# Nanobody mutations against PaaD

The target is the phenylacetic acid degradation protein PaaD from Pseudomonadota.

Target sequence: MLSGDKASAALGMELQNVGAGTATLSMLVRRDMVNGHNIAHGGMVFSLADTAFACACNSHNVVNVAQSCHINFTRPALLGDVLTAKAVEVTRGRRSGVYDVRVENQDGKLVALFRGQCANLNENIVET

Starting nanobody (VHH), numbered sequentially: QVQLVETGGGLVQAGGSLRLSCAASGRTDGIKVMAWFRQAPGTEREFVALIYRSGSAEYADSVKGRFVISRDNDKNMAYLQMNSLKSEDTAIYYCGAWAKVYDESTGRYINKFYWGQGTQVTVSS

Predicted complex (target, then binder):
């Protein structure tokens, strides 16, 4: 899934690990990600969390698609921060799964909380 | 593991200069970025400058044009040349490194940020 993802590569995301229902990614906040106050655009933080979520929900070798995602930004991400997104499986059923992602900076301070629901593509195809 | 040790801090008059050094040791071959952060009393630690292995650098706006970061990859050193120092530059300066290292507890390589112990810089008027 992520080896061909040009968006994650363009943002300099570094995969740390993938496990059964887990994934950890990191990313440096570069100057091209920040506004005039050196604060990263929220979409950059969201992209990191979403990528970690996608890795975690696809870690079971079945195709899943994102169904819904919600993010709360708890602290600004600043130029020079190294962000770490850790996705963990909350629950997984036959048709869907729920994953939490915590995004922290290099000081271990929480930057964002993300929850995503994915859907197993093969189990949710309905014939009409 | 990566260990970082800062040297070169001290007391300096406003308008003066200091050079900070950061020596990295341990598993240094995975260091991608070396950085300087600083923390003044009553504030959060803030970004000062970073430098990639390639030599490309980024600076906080507050220090741009006055501070120069450099590194010696062979010696695993980073340097911060601080010129035209102001009283607001008074802080503890921390070296940091973002590195890919082998984690024995998981049996995998991980990306981790390492901190030095910090060195005090005091700029007097």
């Amino acid at each position: 899934m992520l080896s061909g993802d040009k968006a994650s590569a363009a943002l300099g995301m570094e995969l740390q690990n993938v496990g059964a229902g887990t994934a950890t990614l990191s990313m440096l906040v570069r100057r091209d990600m920040v506004n005039g106050h050196n604060i990263a655009h929220g979409g950059m933080v969201f992209s990191l969390a979403d990528t970690a979520f996608a890795c975690a929900c696809n870690s079971h070798n079945v195709v899943n698609v994102a169904q819904s995602c919600h993010i709360n930004f708890t602290r600004p991400a600043l130029l020079g921060d190294v962000l770490t997104a850790k996705a963990v499986e909350v629950t997984r059923g036959r048709r869907s799964g729920v994953y939490d992602v915590r995004v922290e900076n290099q000081d271990g301070k929480l930057v964002a909380l993300f929850r995503g629901q994915c859907a197993n593509l093969n189990e949710n195809i309905v014939e009409t | 593991q990566v260990q970082l040790v800062e040297t070169g801090g001290g007391l300096v008059q406003a308008g003066g200069s200091l050079r900070l050094s950061c020596a990295a040791s341990g598993r240094t071959d995975g260091i991608k970025v070396m950085a300087w952060f600083r923390q003044a009393p009553g504030t959060e630690r803030e970004f000062v400058a970073l430098i990639y292995r390639s030599g490309s650098a980024e600076y906080a706006d507050s220090v741009k044009g006055r501070f120069v970061i450099s590194r010696d990859n062979d010696k695993n050193m980073a340097y911060l040349q601080m010129n035209s120092l102001k009283s607001e530059d008074t802080a503890i300066y921390y070296c940091g490194a973002w590195a890919k290292v082998y984690d024995e507890s998981t049996g995998r390589y991980i990306n981790k940020f390492y901190w030095g112990q910090g060195t005090q810089v005091t700029v007097s008027s």

All structures here are computer models, and every effect on binding is predicted from them rather than measured.

## Phe113→Leu

The binder mutation Phe113→Leu, in CDR3, is predicted to be severely damaging. In the starting design, the phenyl ring lies against target Val82 and Gln106, whereas the candidate cannot be placed reliably on PaaD. Leucine is hydrophobic but smaller and branched, which suggests that hydrophobicity alone is insufficient here.

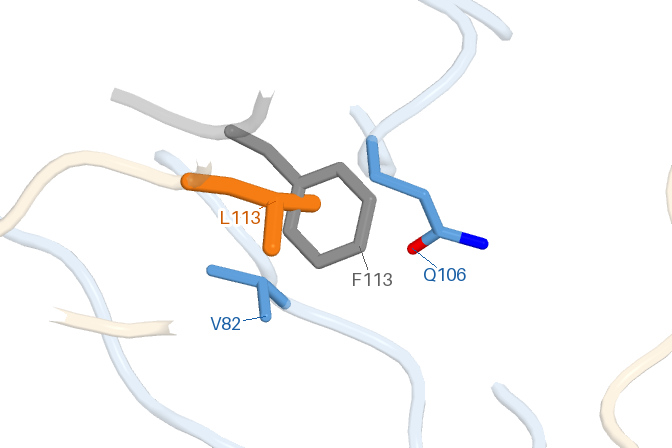
Phe113→Leu beside target Val82 and Gln106, with the old side chain in gray, the new one in orange and target residues in blue. The close-ups each come from a single predicted structure, whose polar contacts are dashed; only those that persist from model to model count as bonds in the text.

## Asn111→Arg

With Asn111→Arg in CDR3, predicted affinity decreases sharply. Asn111 hydrogen-bonds through its backbone to target Gln16, on a strand. Arginine could in principle keep a backbone bond, but the candidate has no dependable binding geometry, leaving the cause of the loss unresolved.

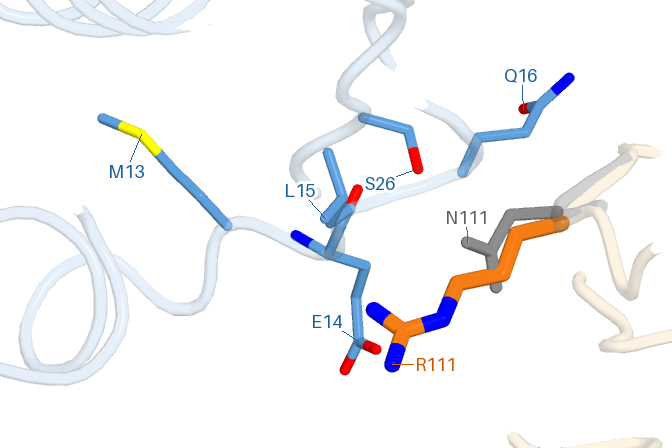
Asn111→Arg, overlaid on the earlier design's pose, near target Glu14, Leu15 and Gln16.

## Asn111→Ile

Asn111→Ile is also predicted to be highly damaging. The modelled complex is too uncertain to show whether the bond to target Gln16 survives. A β-branched, nonpolar residue may disfavor the loop shape that asparagine allows. The starting design remains the current lead.

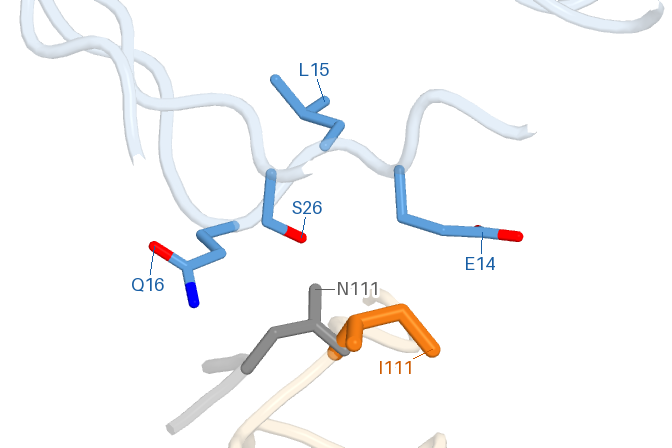
Asn111→Ile with target Glu14, Leu15, Gln16 and Ser26.

## Lys112→Pro

Predicted affinity increases with Lys112→Pro in CDR3, and this candidate becomes the current lead. Lys112 has no persistent target contact, and proline only grazes target Gln16, so direct contact explains little. Because proline restricts backbone rotation, it may steady the loop between the binder's contact residues Asn111 and Phe113.

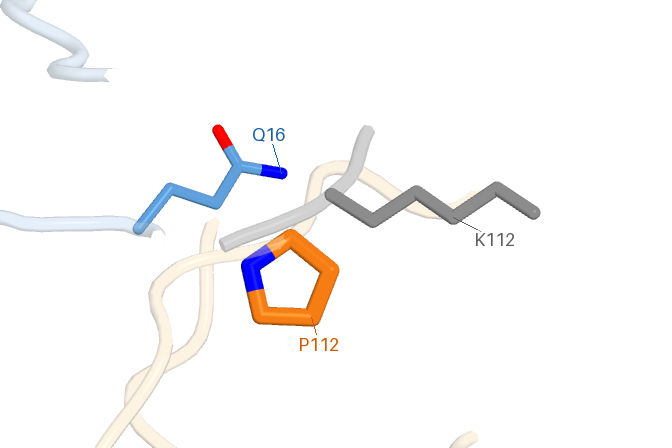
Lys112→Pro beside target Gln16.

## Leu50→Arg and Tyr52→Asp

The CDR2 pair Leu50→Arg and Tyr52→Asp is predicted to be damaging and is not retained. Both original side chains rest against target Leu28. Arg50 preserves that contact, while Asp52 has no stable partner on the target. Burying charge near a hydrophobic leucine may be costly, although the two effects cannot be separated.

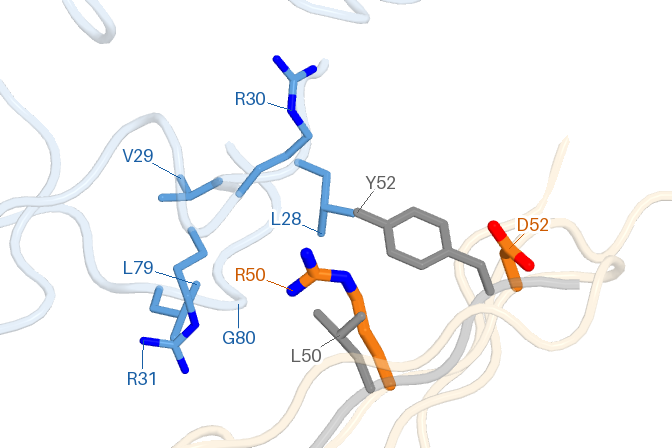
Leu50→Arg and Tyr52→Asp with target Leu28, Arg30, Arg31 and Leu79.

## Leu50→Met and Phe113→Leu

Combining Leu50→Met with Phe113→Leu greatly decreases predicted affinity. Met50 keeps target Leu28 and also reaches Gly80, and Leu113 still meets target Val82 and Gln106. Elsewhere, binder Asn111 regains a backbone hydrogen bond to target Gln16, but framework Trp115 loses its hydrogen bond to the Gln106 backbone. Given its earlier result alone, Leu113 is the likelier cause.

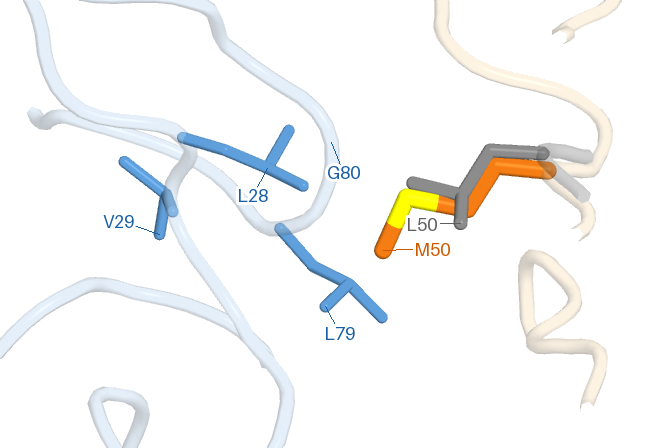
Leu50→Met with target Leu28, Val29, Leu79 and Gly80.

## Lys32→Arg and Glu58→Asp

Predicted affinity decreases when Lys32→Arg in CDR1 accompanies Glu58→Asp in CDR2. Arg32 keeps the salt bridge to target Glu14 and adds packing against it, while Asp58 preserves both packing and a salt bridge with target Arg31. Binder Lys100 also gains a salt bridge to Glu14. These contacts do not explain the decline, and they show that extra ion pairs need not improve a design.

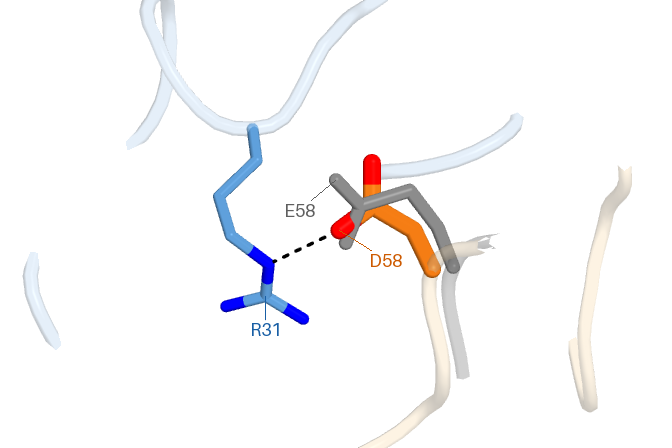
Glu58→Asp beside target Arg31.

## Phe113→Met

Phe113→Met is predicted to be strongly damaging. It removes the ring that covers target Val82 and Gln106, and no reliable complex emerges. Flexible methionine fares poorly just as branched leucine does, which points to a preference for a flat, rigid aromatic surface.

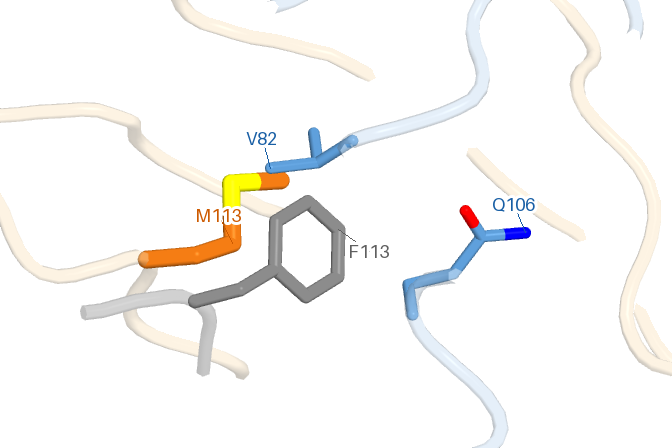
Phe113→Met with target Val82 and Gln106.

## Asn111→Asp and Phe113→Tyr

A large decrease in predicted affinity follows Asn111→Asp with Phe113→Tyr. In the current lead, Asn111 lies against target Glu14 and hydrogen-bonds to the Leu15 backbone, while Phe113 contacts target Val82 and Gln106. The candidate's own placement is uncertain. Aspartate could repel Glu14 and lacks asparagine's side-chain hydrogen-bond donor, but this pair does not isolate either mutation.

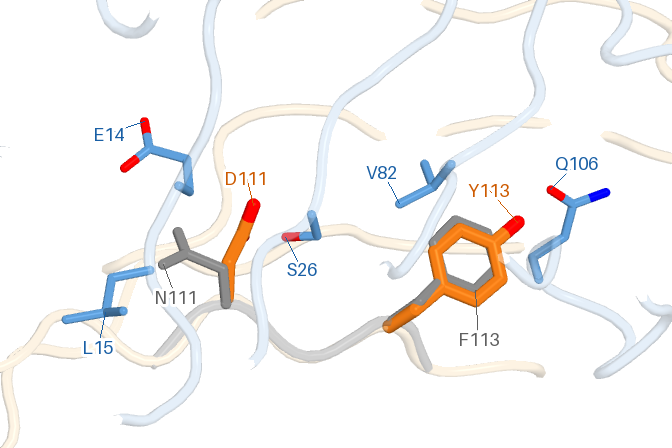
Asn111→Asp and Phe113→Tyr, overlaid on the earlier design's pose, with target Glu14, Leu15, Val82 and Gln106.

## Tyr52→Leu

Tyr52→Leu in CDR2 is predicted to be advantageous and joins Pro112 in the current lead. Tyrosine sits against target Leu28, whereas leucine makes only marginal contact with it, so added packing does not account for the gain. A smaller nonpolar side chain may simply be easier to accommodate beside this hydrophobic residue.

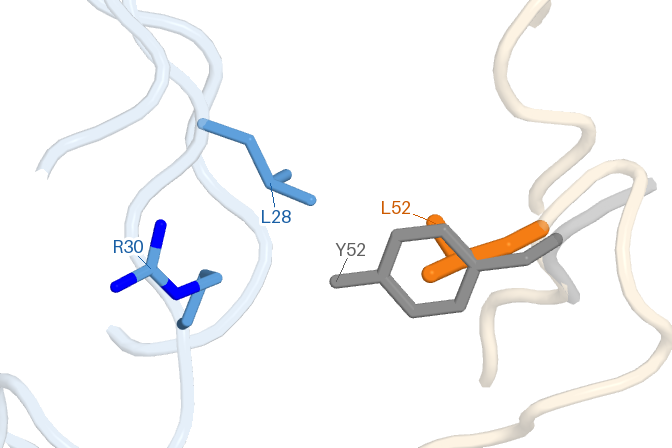
Tyr52→Leu with target Leu28 and Arg30.

## Glu58→Trp

Predicted affinity decreases steeply with Glu58→Trp in CDR2. In the current lead, Glu58 lies alongside target Arg31, a helix residue with which it forms a salt bridge in earlier models. The candidate has no well-defined position on the target. Tryptophan removes a complementary charge and adds considerable bulk, and either could be responsible.

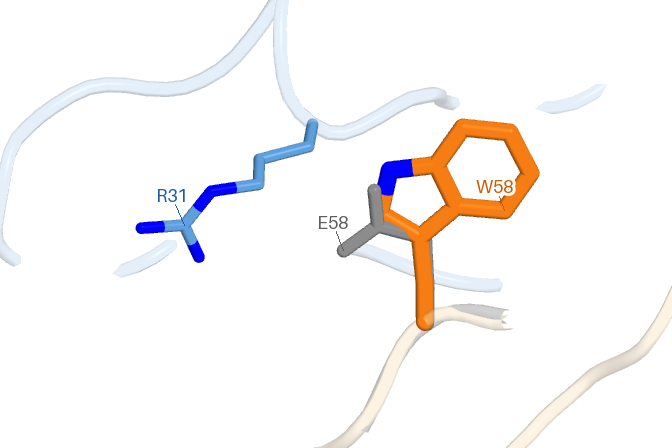
Glu58→Trp, overlaid on the earlier design's pose, beside target Arg31.

## Asn111→Arg with Leu52 and Pro112 present

Asn111→Arg, now made in the current lead, is again predicted to be damaging, though less severely. Arginine keeps asparagine's contact with target Glu14 and its hydrogen bond to the Leu15 backbone, and adds a Glu14 salt bridge and packing against Leu15. The contacts alone would suggest a gain. The cost of ordering and desolvating a long, charged side chain may outweigh them.

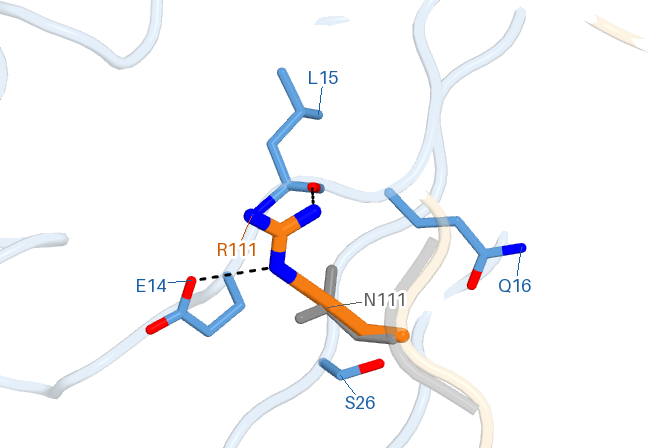
Asn111→Arg with target Glu14, Leu15, Gln16 and Ser26.

## Leu50→Arg and Ile110→Arg

Together, Leu50→Arg in CDR2 and Ile110→Arg in CDR3 decrease predicted affinity. The arginines maintain the original contacts with target Leu28 and Gln16, respectively, but binder Lys32 loses its salt bridge to target Glu14. That loss may contribute, as may the charge beside Leu28. Both candidates containing Arg50 fall behind, although neither tests it alone.

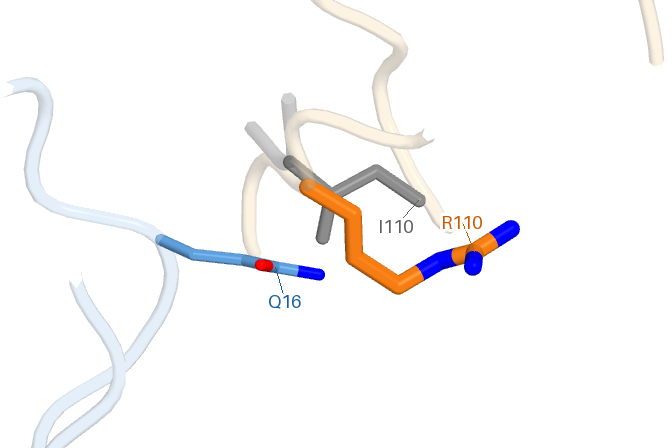
Ile110→Arg beside target Gln16.

## Ile110→Thr

Ile110→Thr is predicted to be tolerated, with essentially no change, and the current lead keeps isoleucine. Both residues lean against target Gln16. Threonine retains the β-branched shape while being smaller and more polar, so contact with this polar target residue appears not to require a fully hydrophobic partner.

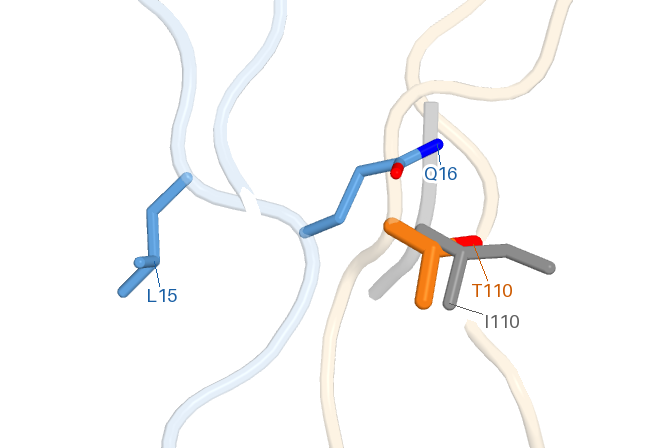
Ile110→Thr with target Leu15 and Gln16.

## Trp98→Ile

The CDR3 mutation Trp98→Ile is predicted to be severely damaging. The indole spans target Glu14, Ser26, Met27, Leu28 and Val82, all on strands, and without it the binder cannot be positioned with confidence. Isoleucine is probably too small to cover this broad surface, consistent with Trp98 acting as an anchor.

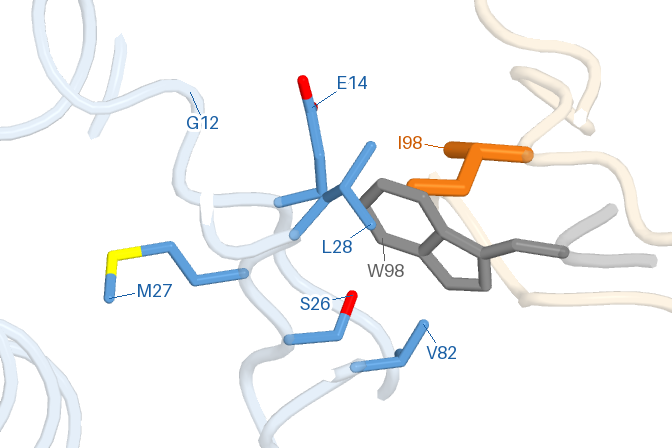
Trp98→Ile with target Glu14, Ser26, Met27, Leu28 and Val82.

## Leu50→Ile and Phe113→Gln

With Leu50→Ile and Phe113→Gln, predicted affinity decreases greatly. In the current lead, Leu50 meets target Leu28 and Phe113 meets target Val82 and Gln106, but the candidate yields no trustworthy arrangement for comparison. Loss of the ring at 113 fits the leucine and methionine results, although altered branching at 50 could also matter.

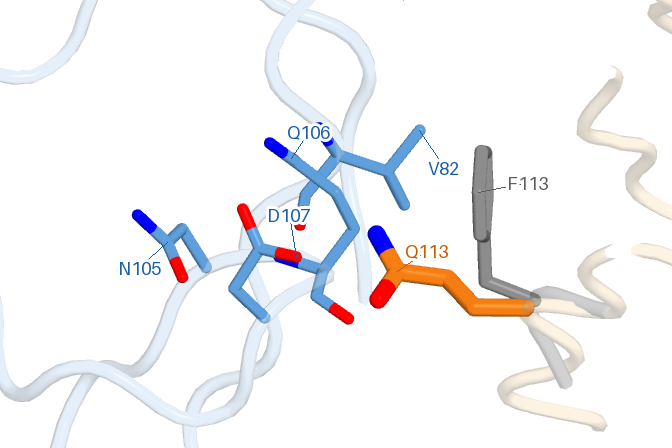
Phe113→Gln, overlaid on the earlier design's pose, with target Val82, Asn105, Gln106 and Asp107.

## Asp29→Ser and Phe113→Tyr

Asp29→Ser in CDR1 with Phe113→Tyr in CDR3 is predicted to be advantageous, and both enter the current lead. Binder position 29 has no lasting target contact before or after. Tyr113 preserves the aromatic packing against target Val82 and Gln106. No new contact explains the gain, and neither mutation can be credited alone. Tyrosine is nevertheless compatible with this background, suggesting that Asp111 is the main liability in the earlier pairing.

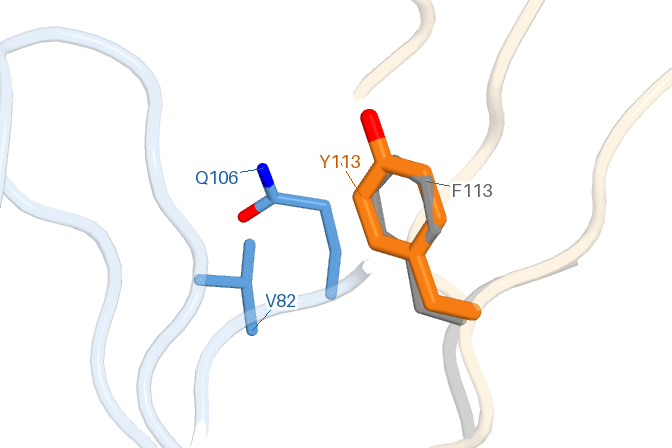
Phe113→Tyr with target Val82 and Gln106.

## The final design and what PaaD favors

The best design carries Asp29→Ser, Tyr52→Leu, Lys112→Pro and Phe113→Tyr. Its predicted affinity is far higher than that of the starting nanobody, and its interface is modelled with confidence.

Final sequence: QVQLVETGGGLVQAGGSLRLSCAASGRTSGIKVMAWFRQAPGTEREFVALILRSGSAEYADSVKGRFVISRDNDKNMAYLQMNSLKSEDTAIYYCGAWAKVYDESTGRYINPYYWGQGTQVTVSS

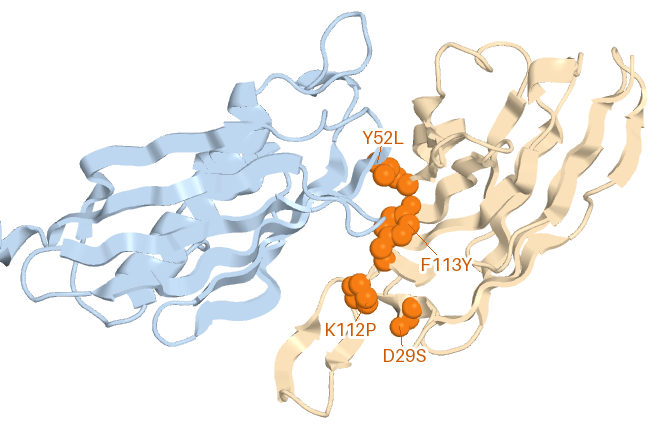
The final complex, with the target in pale blue, the binder in pale orange and side chains that differ from the start as orange spheres.

The predictions favor an aromatic core in CDR3: Trp98 across the target's strands, and phenylalanine or tyrosine at 113 against target Val82 and Gln106. Nearby, asparagine is preferred at 111, where it hydrogen-bonds to the strand bearing target Leu15 and Gln16. Proline suits 112, possibly by stiffening the loop, and 110 accepts isoleucine or threonine. In CDR2, the favored arrangement has leucine at 50 against target Leu28 and leucine at 52, despite the latter's minimal contact.

Complementary charges surround this core. Binder Lys32 pairs with target Glu14, and binder Glu58 and Asp61 pair with target Arg31. Other framework contacts persist but are untested by mutation: binder Glu44 and Arg45 form salt bridges with target Arg75 and Asp107, respectively, binder Phe37 and Trp115 engage target Gln106, and binder Phe47 covers target Leu79 and Gly80.

The predictions argue against removing the rings at 98 or 113, replacing Asn111 with arginine or isoleucine, or placing tryptophan at 58. Paired mutations more tentatively disfavor aspartate at 111 and charged residues beside target Leu28. Overall, they favor preserving the aromatic anchors and existing charge pairs while adjusting neighboring residues, rather than adding salt bridges to target Glu14.